Biochemist: The target is a bacterial dehydratase, and the sequence we have may be only one domain of it. The binder is a nanobody, numbered sequentially along the chain shown.
Target sequence: MTSDAMTVARLKSEAKLRARGHRFEDFEAGQSYTHHWGRTVTTADNTLFCVLTLHYNPQYTNAALATAQGHPDTPVNPLLVFNTVFGLSVEDLSEGGGPFLGVDELAYLKPVYPGDTLYASSVVVSARPATNRAGYGIVTWHTRGTNQHGEAVITFKRSNLVRTRNQ
Starting nanobody: QVQLVESGGGLVQAGGSLRLSCAASGFTISPDYMRWYRQAPGKEREWVAAINSDGSRIYYADSVKGRFTISRDNAKNTVYLQMNSLKPEDTAVYYCNVDVWSADTPVEEYWGQGTQVTVSA

Modelled complex:
């Protein structure tokens, strides 16, 4: 017998409403975000990523070789780590649209292995009007990926054009 | 000057309890994650527990889950490890570890000097 059941009305009343896609005016330098999703990276994810991107370095797909090189397992491709942490930040930072402009200061701090769970946090570095793109500002965030132990594995700064509320 | 000072270690009988503290000082930006590690003689250092700045993410190693509780007091910049139901295999030097980062600074990691915990059979 279930001890607790929620009706549709109760579910709606208890759900947390989250802001949909921030706009340029919502970002202020020094503001921080703890992105609420997490993602466990699997061997299948790593193999698929390497095959799809033609990244044939056997270190990422041959466990016997990786073990002979001193790894406990095939390391996760660093670019997959980057894309995963980037993706974890999108809902809070760039879901509202606007072109991705680039990445600076990308650094890998610890290896990631299949079975590790990645989380992300970000701090606004700067937000300034885009003088050559009406209706947009440029926002730069410093993003950090952490593993399930709270250890930093990756950091980078990324910039987007971000839509303003007016125009 | 950044300092991390662990305290609360000692000798205790199996089944007993200890509370470790790590006071962090000299930071211009509050630490984000505060973590506990331990290193038994002849073994590699192992992760024990972690807590983020607002306590929304708390993690434990499987070997200590249900027995240890991590907490922090941000007004004092102090992290705690409540260690209950101690076993001889919990004998180790316990280290606290924090990282700091900001909009303009890279992630920087700092370690304490360690505090000895000895659990007798």
Which part of the target does the nanobody face?

Structural biologist: A patch of neighbouring strands, including the target's S121 to V125 and H142 to R144, edged by the loop from Q148 to A152. All of this is computed, structures and rankings alike; nothing here has been measured. In the starting model, the binder's W101 lies across the target's S121, S122, V123, H142 and R144. The binder's D32 and D99 both form salt bridges with the target's R144, and its R35 hydrogen-bonds to the backbone of the target's G150. The binder's R57 and Y59 cover the target's Y119.

Biochemist: Take S102G first. S102 is in CDR3, right after W101. What does losing that side chain do?

Structural biologist: The design comes out ahead in the prediction, so G102 is carried forward. The contact at 102 is a hydrogen bond from the binder's own backbone to the target's H142, and glycine keeps it. The binder's D104 also gains a salt bridge with the target's K157. Glycine's greater flexibility may help the loop settle, though that is an inference.

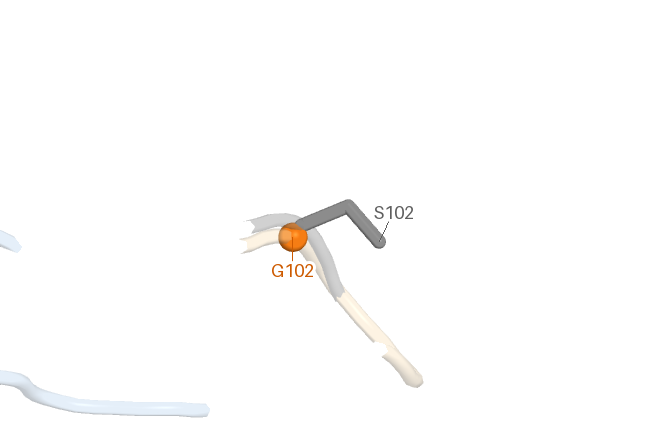
Close-up of S102G, with the old side chain in gray and the new residue in orange; no target residue, which would be blue, is close enough to be drawn. Only one of the repeated predictions is pictured each time, with dashes for its possible hydrogen bonds; the text counts only contacts that most of the models share.

Biochemist: Next is S56L/R57L, two neighbours in CDR2. Serine there hardly meets the target, while R57 lies against the target's T34 and Y119 and hydrogen-bonds to the backbone of H35. How do two leucines do?

Structural biologist: The modelled interface deteriorates badly, and the running best stays as it was. The model no longer settles on a reliable placement, so there are no new contacts to read. Leucine cannot make arginine's hydrogen bond, which probably hurts, but the pair was changed together and the blame can't be divided.

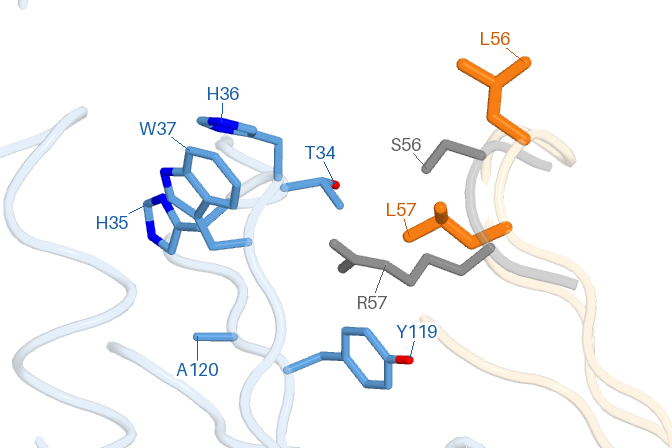
Close-up of S56L/R57L laid onto the earlier design's pose, with the target's T34, H35, H36, W37, Y119 and A120.

Biochemist: Then Y33L/Y59D/E108K. Y33 is in CDR1, against the target's R144, T146 and G150; Y59 is in CDR2, against Y119, Q148 and G150; E108 is in CDR3 with no steady contact. What happens?

Structural biologist: By the score it is level with the running best, which is kept. L33 still reaches all three of its target residues, but D59 retains only a marginal touch on the target's Q148. Elsewhere, the binder's R57 loses T34 and its bond to H35, and V107 loses A152. The contacts thin out without a matching drop in rank, and they don't show what compensates.

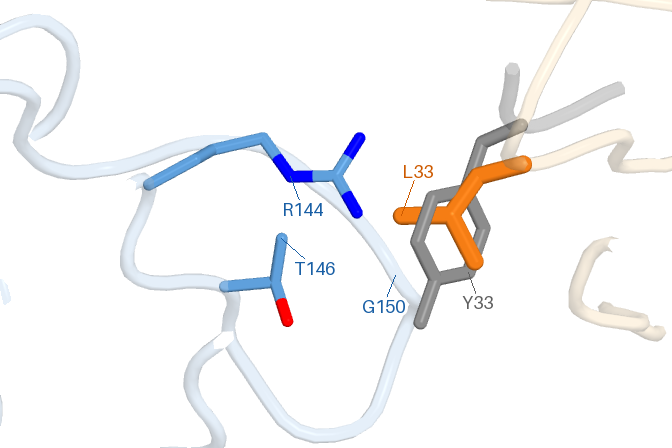
Close-up of Y33L from this design, with the target's R144, T146 and G150.

Biochemist: What if Y33L is paired instead with G55S, a CDR2 replacement at a position that makes no steady contact?

Structural biologist: This one is inferior by the score, and the running best remains. L33 now meets only the target's R144, having lost T146 and G150, while S55 is as idle as G55 was. Leucine's smaller side chain may cover less of the loop than tyrosine does.

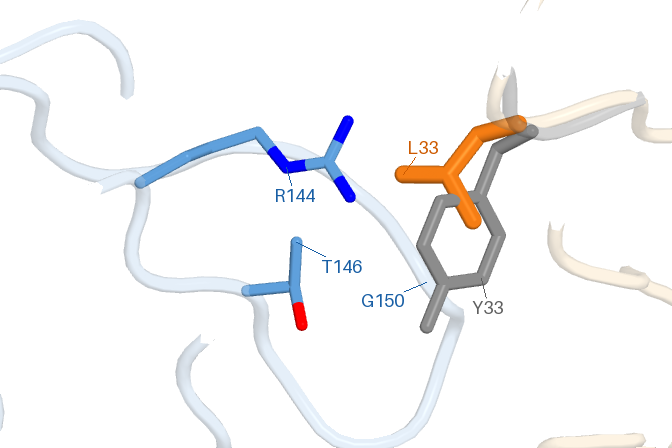
Close-up of Y33L from the design that also carries G55S, with the target's R144, T146 and G150.

Biochemist: And Y33L alone, on the same running best?

Structural biologist: It also comes out behind in the prediction, so Y33 stays. Here the effect is isolated: with the rest of the running best unchanged, leucine is the poorer choice. Yet L33 keeps all three target contacts, and the only listed loss is between the binder's V107 and the target's A152. Losing the aromatic ring and hydroxyl may matter, but the contacts explain little.

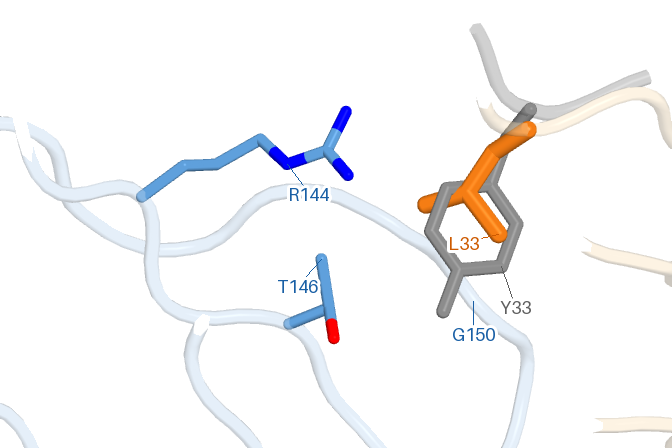
Close-up of Y33L as a single replacement, with the target's R144, T146 and G150.

Biochemist: Now R57G/Y59F/D104N. That touches two CDR2 contacts and the CDR3 aspartate that pairs with the target's K157. What is the result?

Structural biologist: The modelled interface deteriorates, and the design is set aside. G57 and N104 make no steady contact, and F59 now lies against the target's G30 and V123. Asparagine has no charge to pair with K157, which fits the lost salt bridge. But the whole pose changes, so no single replacement can be held responsible.

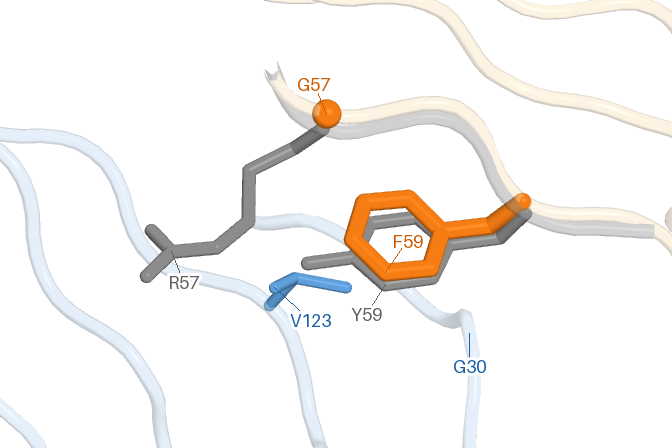
Close-up of R57G/Y59F with the old binder laid onto the new pose, and the target's G30 and V123.

Biochemist: D32Q/Y33L/Y59D next. This removes the CDR1 aspartate that pairs with the target's R144 and changes both tyrosines again. Does it hold up?

Structural biologist: It is superior by the score and becomes the running best, with Q32, L33 and D59 carried forward. Several contacts go: Q32 has no steady partner, L33 keeps only the target's G150, and R57 keeps Y119 but loses T34 and H35. In exchange, the binder's D99 leaves R144 and hydrogen-bonds to the backbone of the target's A152, while A103 gains a backbone hydrogen bond to H142. Those new bonds may outweigh the losses. Y33L alone ranked worse, so its partners matter here, but which one is unresolved.

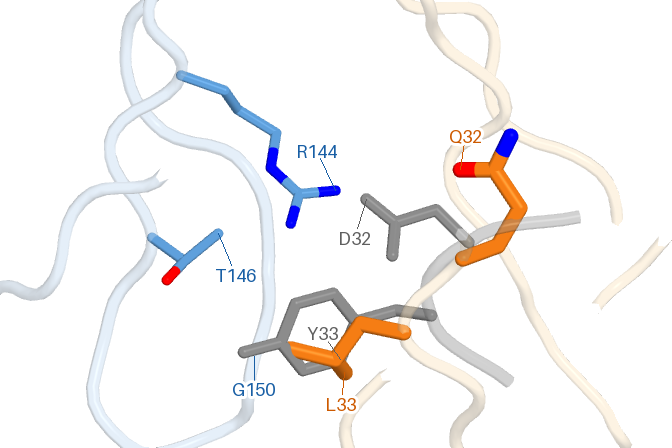
Close-up of D32Q/Y33L, with the target's R144, T146 and G150.

Biochemist: On that new background, consider D59F/A103L/V107I. A103 sits in CDR3 against the target's V125, and V107 lies against L109 and T155. Do larger hydrophobic side chains suit them?

Structural biologist: The design falls far behind in the prediction, with no dependable pose, so the running best is unchanged. Leucine may be too bulky where alanine sits close to the target's strand. The three replacements came together, though, so that remains a suspicion.

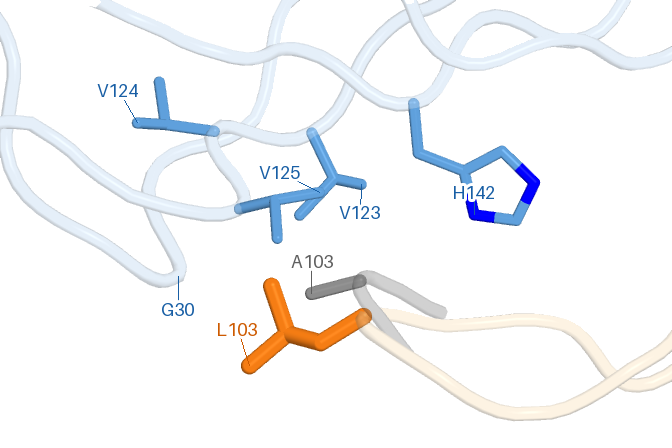
Close-up of A103L, with the target's G30, V123, V124, V125 and H142.

Biochemist: R35I is a single replacement in CDR1. R35 hydrogen-bonds to the backbone of the target's G150 and also lies against E151. Can isoleucine stand in?

Structural biologist: The modelled interface deteriorates sharply, and R35 is retained. No trustworthy placement survives. Isoleucine's side chain can neither hydrogen-bond nor carry a charge beside the target's acidic E151, a likely reason for the drop. Nothing else changed, so the effect belongs to this position.

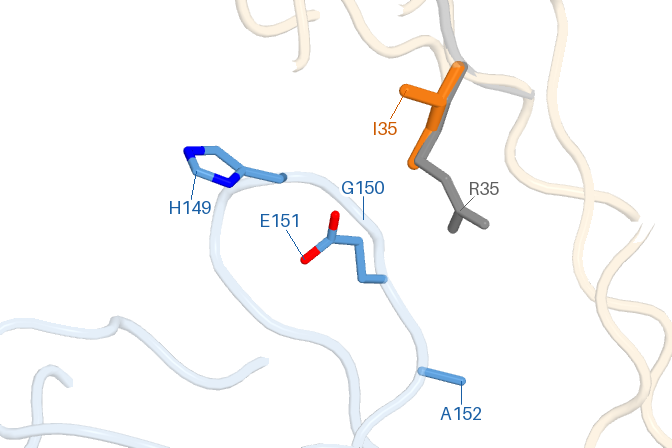
Close-up of R35I laid onto the earlier design's pose, with the target's H149, G150, E151 and A152.

Biochemist: How about L33M/R57Y? One swaps similar hydrophobic side chains in CDR1; the other puts an aromatic ring beside the target's Y119.

Structural biologist: It is inferior by the score, and L33 and R57 stay. On contacts alone that is surprising. M33 still meets the target's G150, and Y57 still meets Y119 while adding a hydrogen bond to the backbone of Q148. The binder's E109 even gains a salt bridge with the target's K110. The contacts don't account for the lower rank.

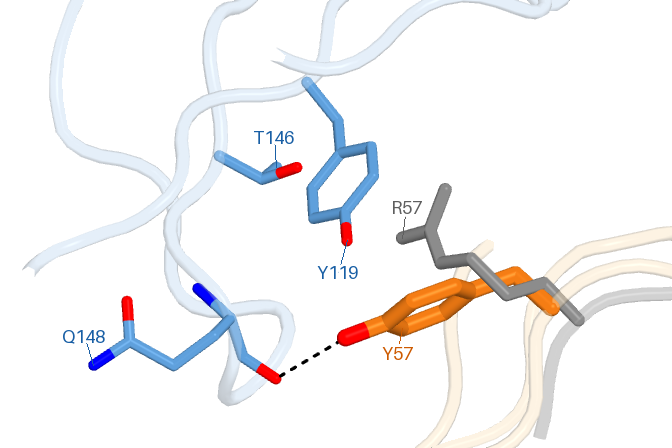
Close-up of R57Y, with the target's Y119, T146 and Q148.

Biochemist: L33Y/R57H/D59Y restores both original tyrosines and puts histidine at 57. What does the model make of it?

Structural biologist: It comes out far behind in the prediction, without a reliable pose, and is not carried forward. The starting design held its pose with both tyrosines, so they are not unworkable in themselves. Histidine is shorter than arginine and may not replace its reach to the target's Y119, but the combination hides which replacement does the damage.

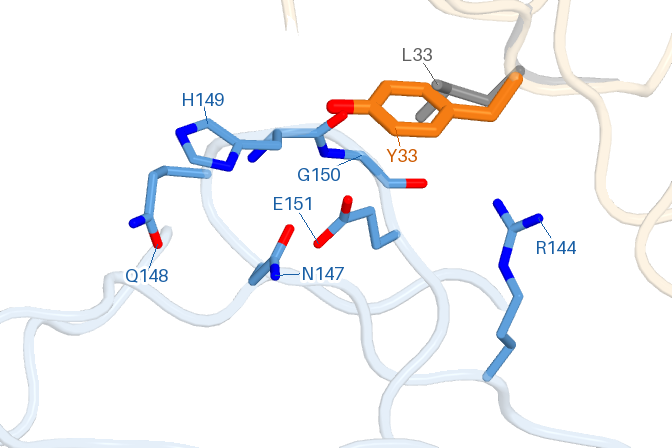
Close-up of L33Y laid onto the earlier design's pose, with the target's R144, N147, Q148, H149, G150 and E151.

Biochemist: P31T/E108K pairs a CDR1 position with a CDR3 position, neither in steady contact with the target. Does anything move?

Structural biologist: The modelled interface improves, and T31 and K108 join the running best. Neither new residue gains a steady target contact, so the contacts offer no explanation. The credit belongs to the pair until something separates them.

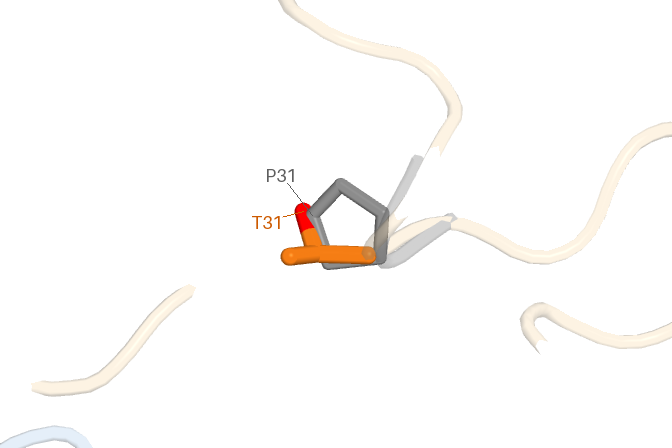
Close-up of P31T; no target residue is close enough to be drawn.

Biochemist: Now D99F/V107H, both in CDR3. D99 hydrogen-bonds to the backbone of the target's A152, and V107 lies against L109, R144 and T155. What follows?

Structural biologist: A large loss by the score, with no settled pose, so D99 and V107 remain. Phenylalanine's side chain cannot make the aspartate's hydrogen bond, and histidine is a more polar neighbour for the target's L109. Either could contribute; the design doesn't tell them apart.

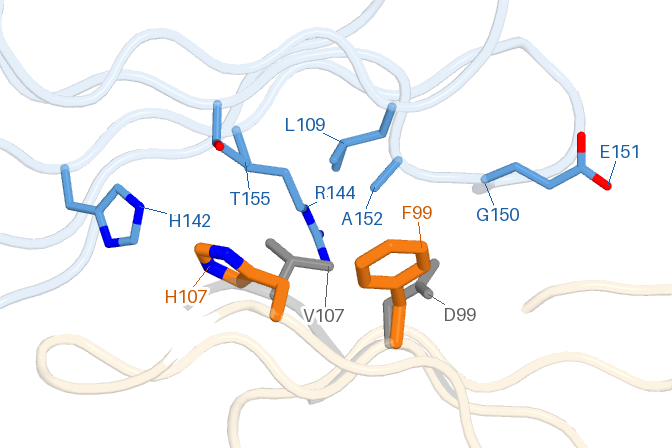
Close-up of D99F/V107H laid onto the earlier design's pose, with the target's L109, H142, R144, G150, E151, A152 and T155.

Biochemist: K108Y revisits one half of that earlier CDR3 and CDR1 pair, on its own. How does tyrosine compare with lysine?

Structural biologist: It comes out behind in the prediction, and K108 is kept. Neither side chain has a steady target contact, so the cause isn't visible there. Tyrosine does remove a positive charge, but whether that matters is open. At least lysine over tyrosine is an isolated preference.

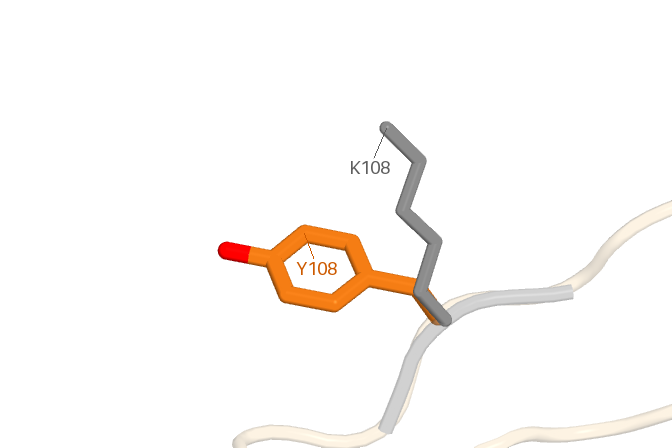
Close-up of K108Y; no target residue is close enough to be drawn.

Biochemist: And D99I/W101E/V107T? W101 is the CDR3 tryptophan spread over the target's S121, S122, V123, H142, T143 and R144.

Structural biologist: The modelled interface deteriorates severely, the pose is lost, and the running best stands. Glutamate has none of tryptophan's broad aromatic surface, and isoleucine cannot replace the hydrogen bond from D99. Both probably hurt, but three replacements changed at once.

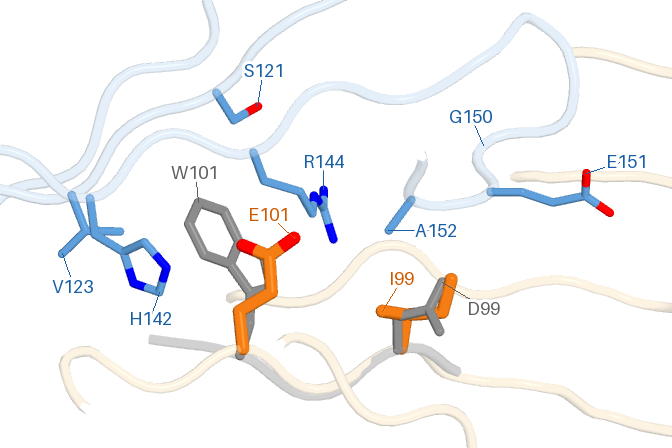
Close-up of D99I/W101E laid onto the earlier design's pose, with the target's S121, V123, H142, R144, G150, E151 and A152.

Biochemist: So which design is best overall, and what does it carry?

Structural biologist: The P31T/E108K design, which also holds S102G and D32Q/Y33L/Y59D from before. It is far superior to the starting design by the score, and its modelled interface is a confident one. Whether it really binds is unknown.
Best design: QVQLVESGGGLVQAGGSLRLSCAASGFTISTQLMRWYRQAPGKEREWVAAINSDGSRIDYADSVKGRFTISRDNAKNTVYLQMNSLKPEDTAVYYCNVDVWGADTPVKEYWGQGTQVTVSA

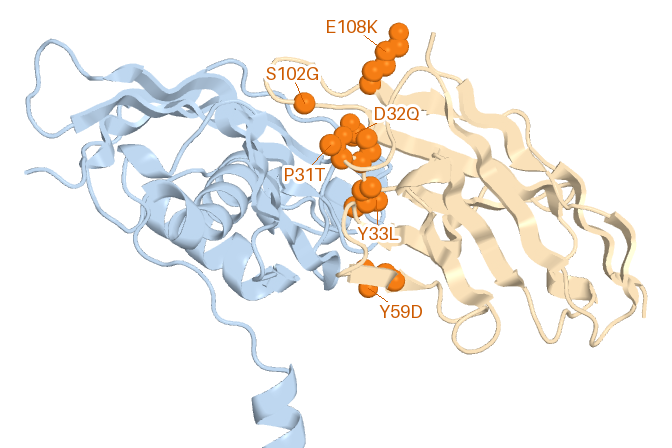
The whole complex, with the target in pale blue, the binder in pale orange, and the side chains that differ from the start as orange spheres.

Biochemist: What, then, does this target want from a binder?

Structural biologist: The predictions favor a CDR3 that lays a broad aromatic side chain, W101, over the target's strands, with small residues beside it: G102 and A103, whose backbones bond to H142. They favor an acid at 99 for the backbone of A152, and a compact hydrophobic residue, valine, at 107 near L109. D104 suits the basic K157. Apart from S102G, the evidence at these positions comes from combined replacements, so each preference is tentative.

The clearest single requirement is R35, which reaches the target's G150 loop; a purely hydrophobic side chain there is best avoided. Arginine at 57 also looks worth keeping, since leucine, glycine, tyrosine and histidine all appear in lower-ranked designs, though never alone. Y37 and W47 contact the same loop but were never varied.

Position 33 depends on its surroundings: leucine ranks worse alone, yet belongs to the best design alongside Q32 and D59. Lysine is favored over tyrosine at 108 without a visible contact to explain it. So contacts are a guide, not a full account, and replacements are best judged on the background that will carry them.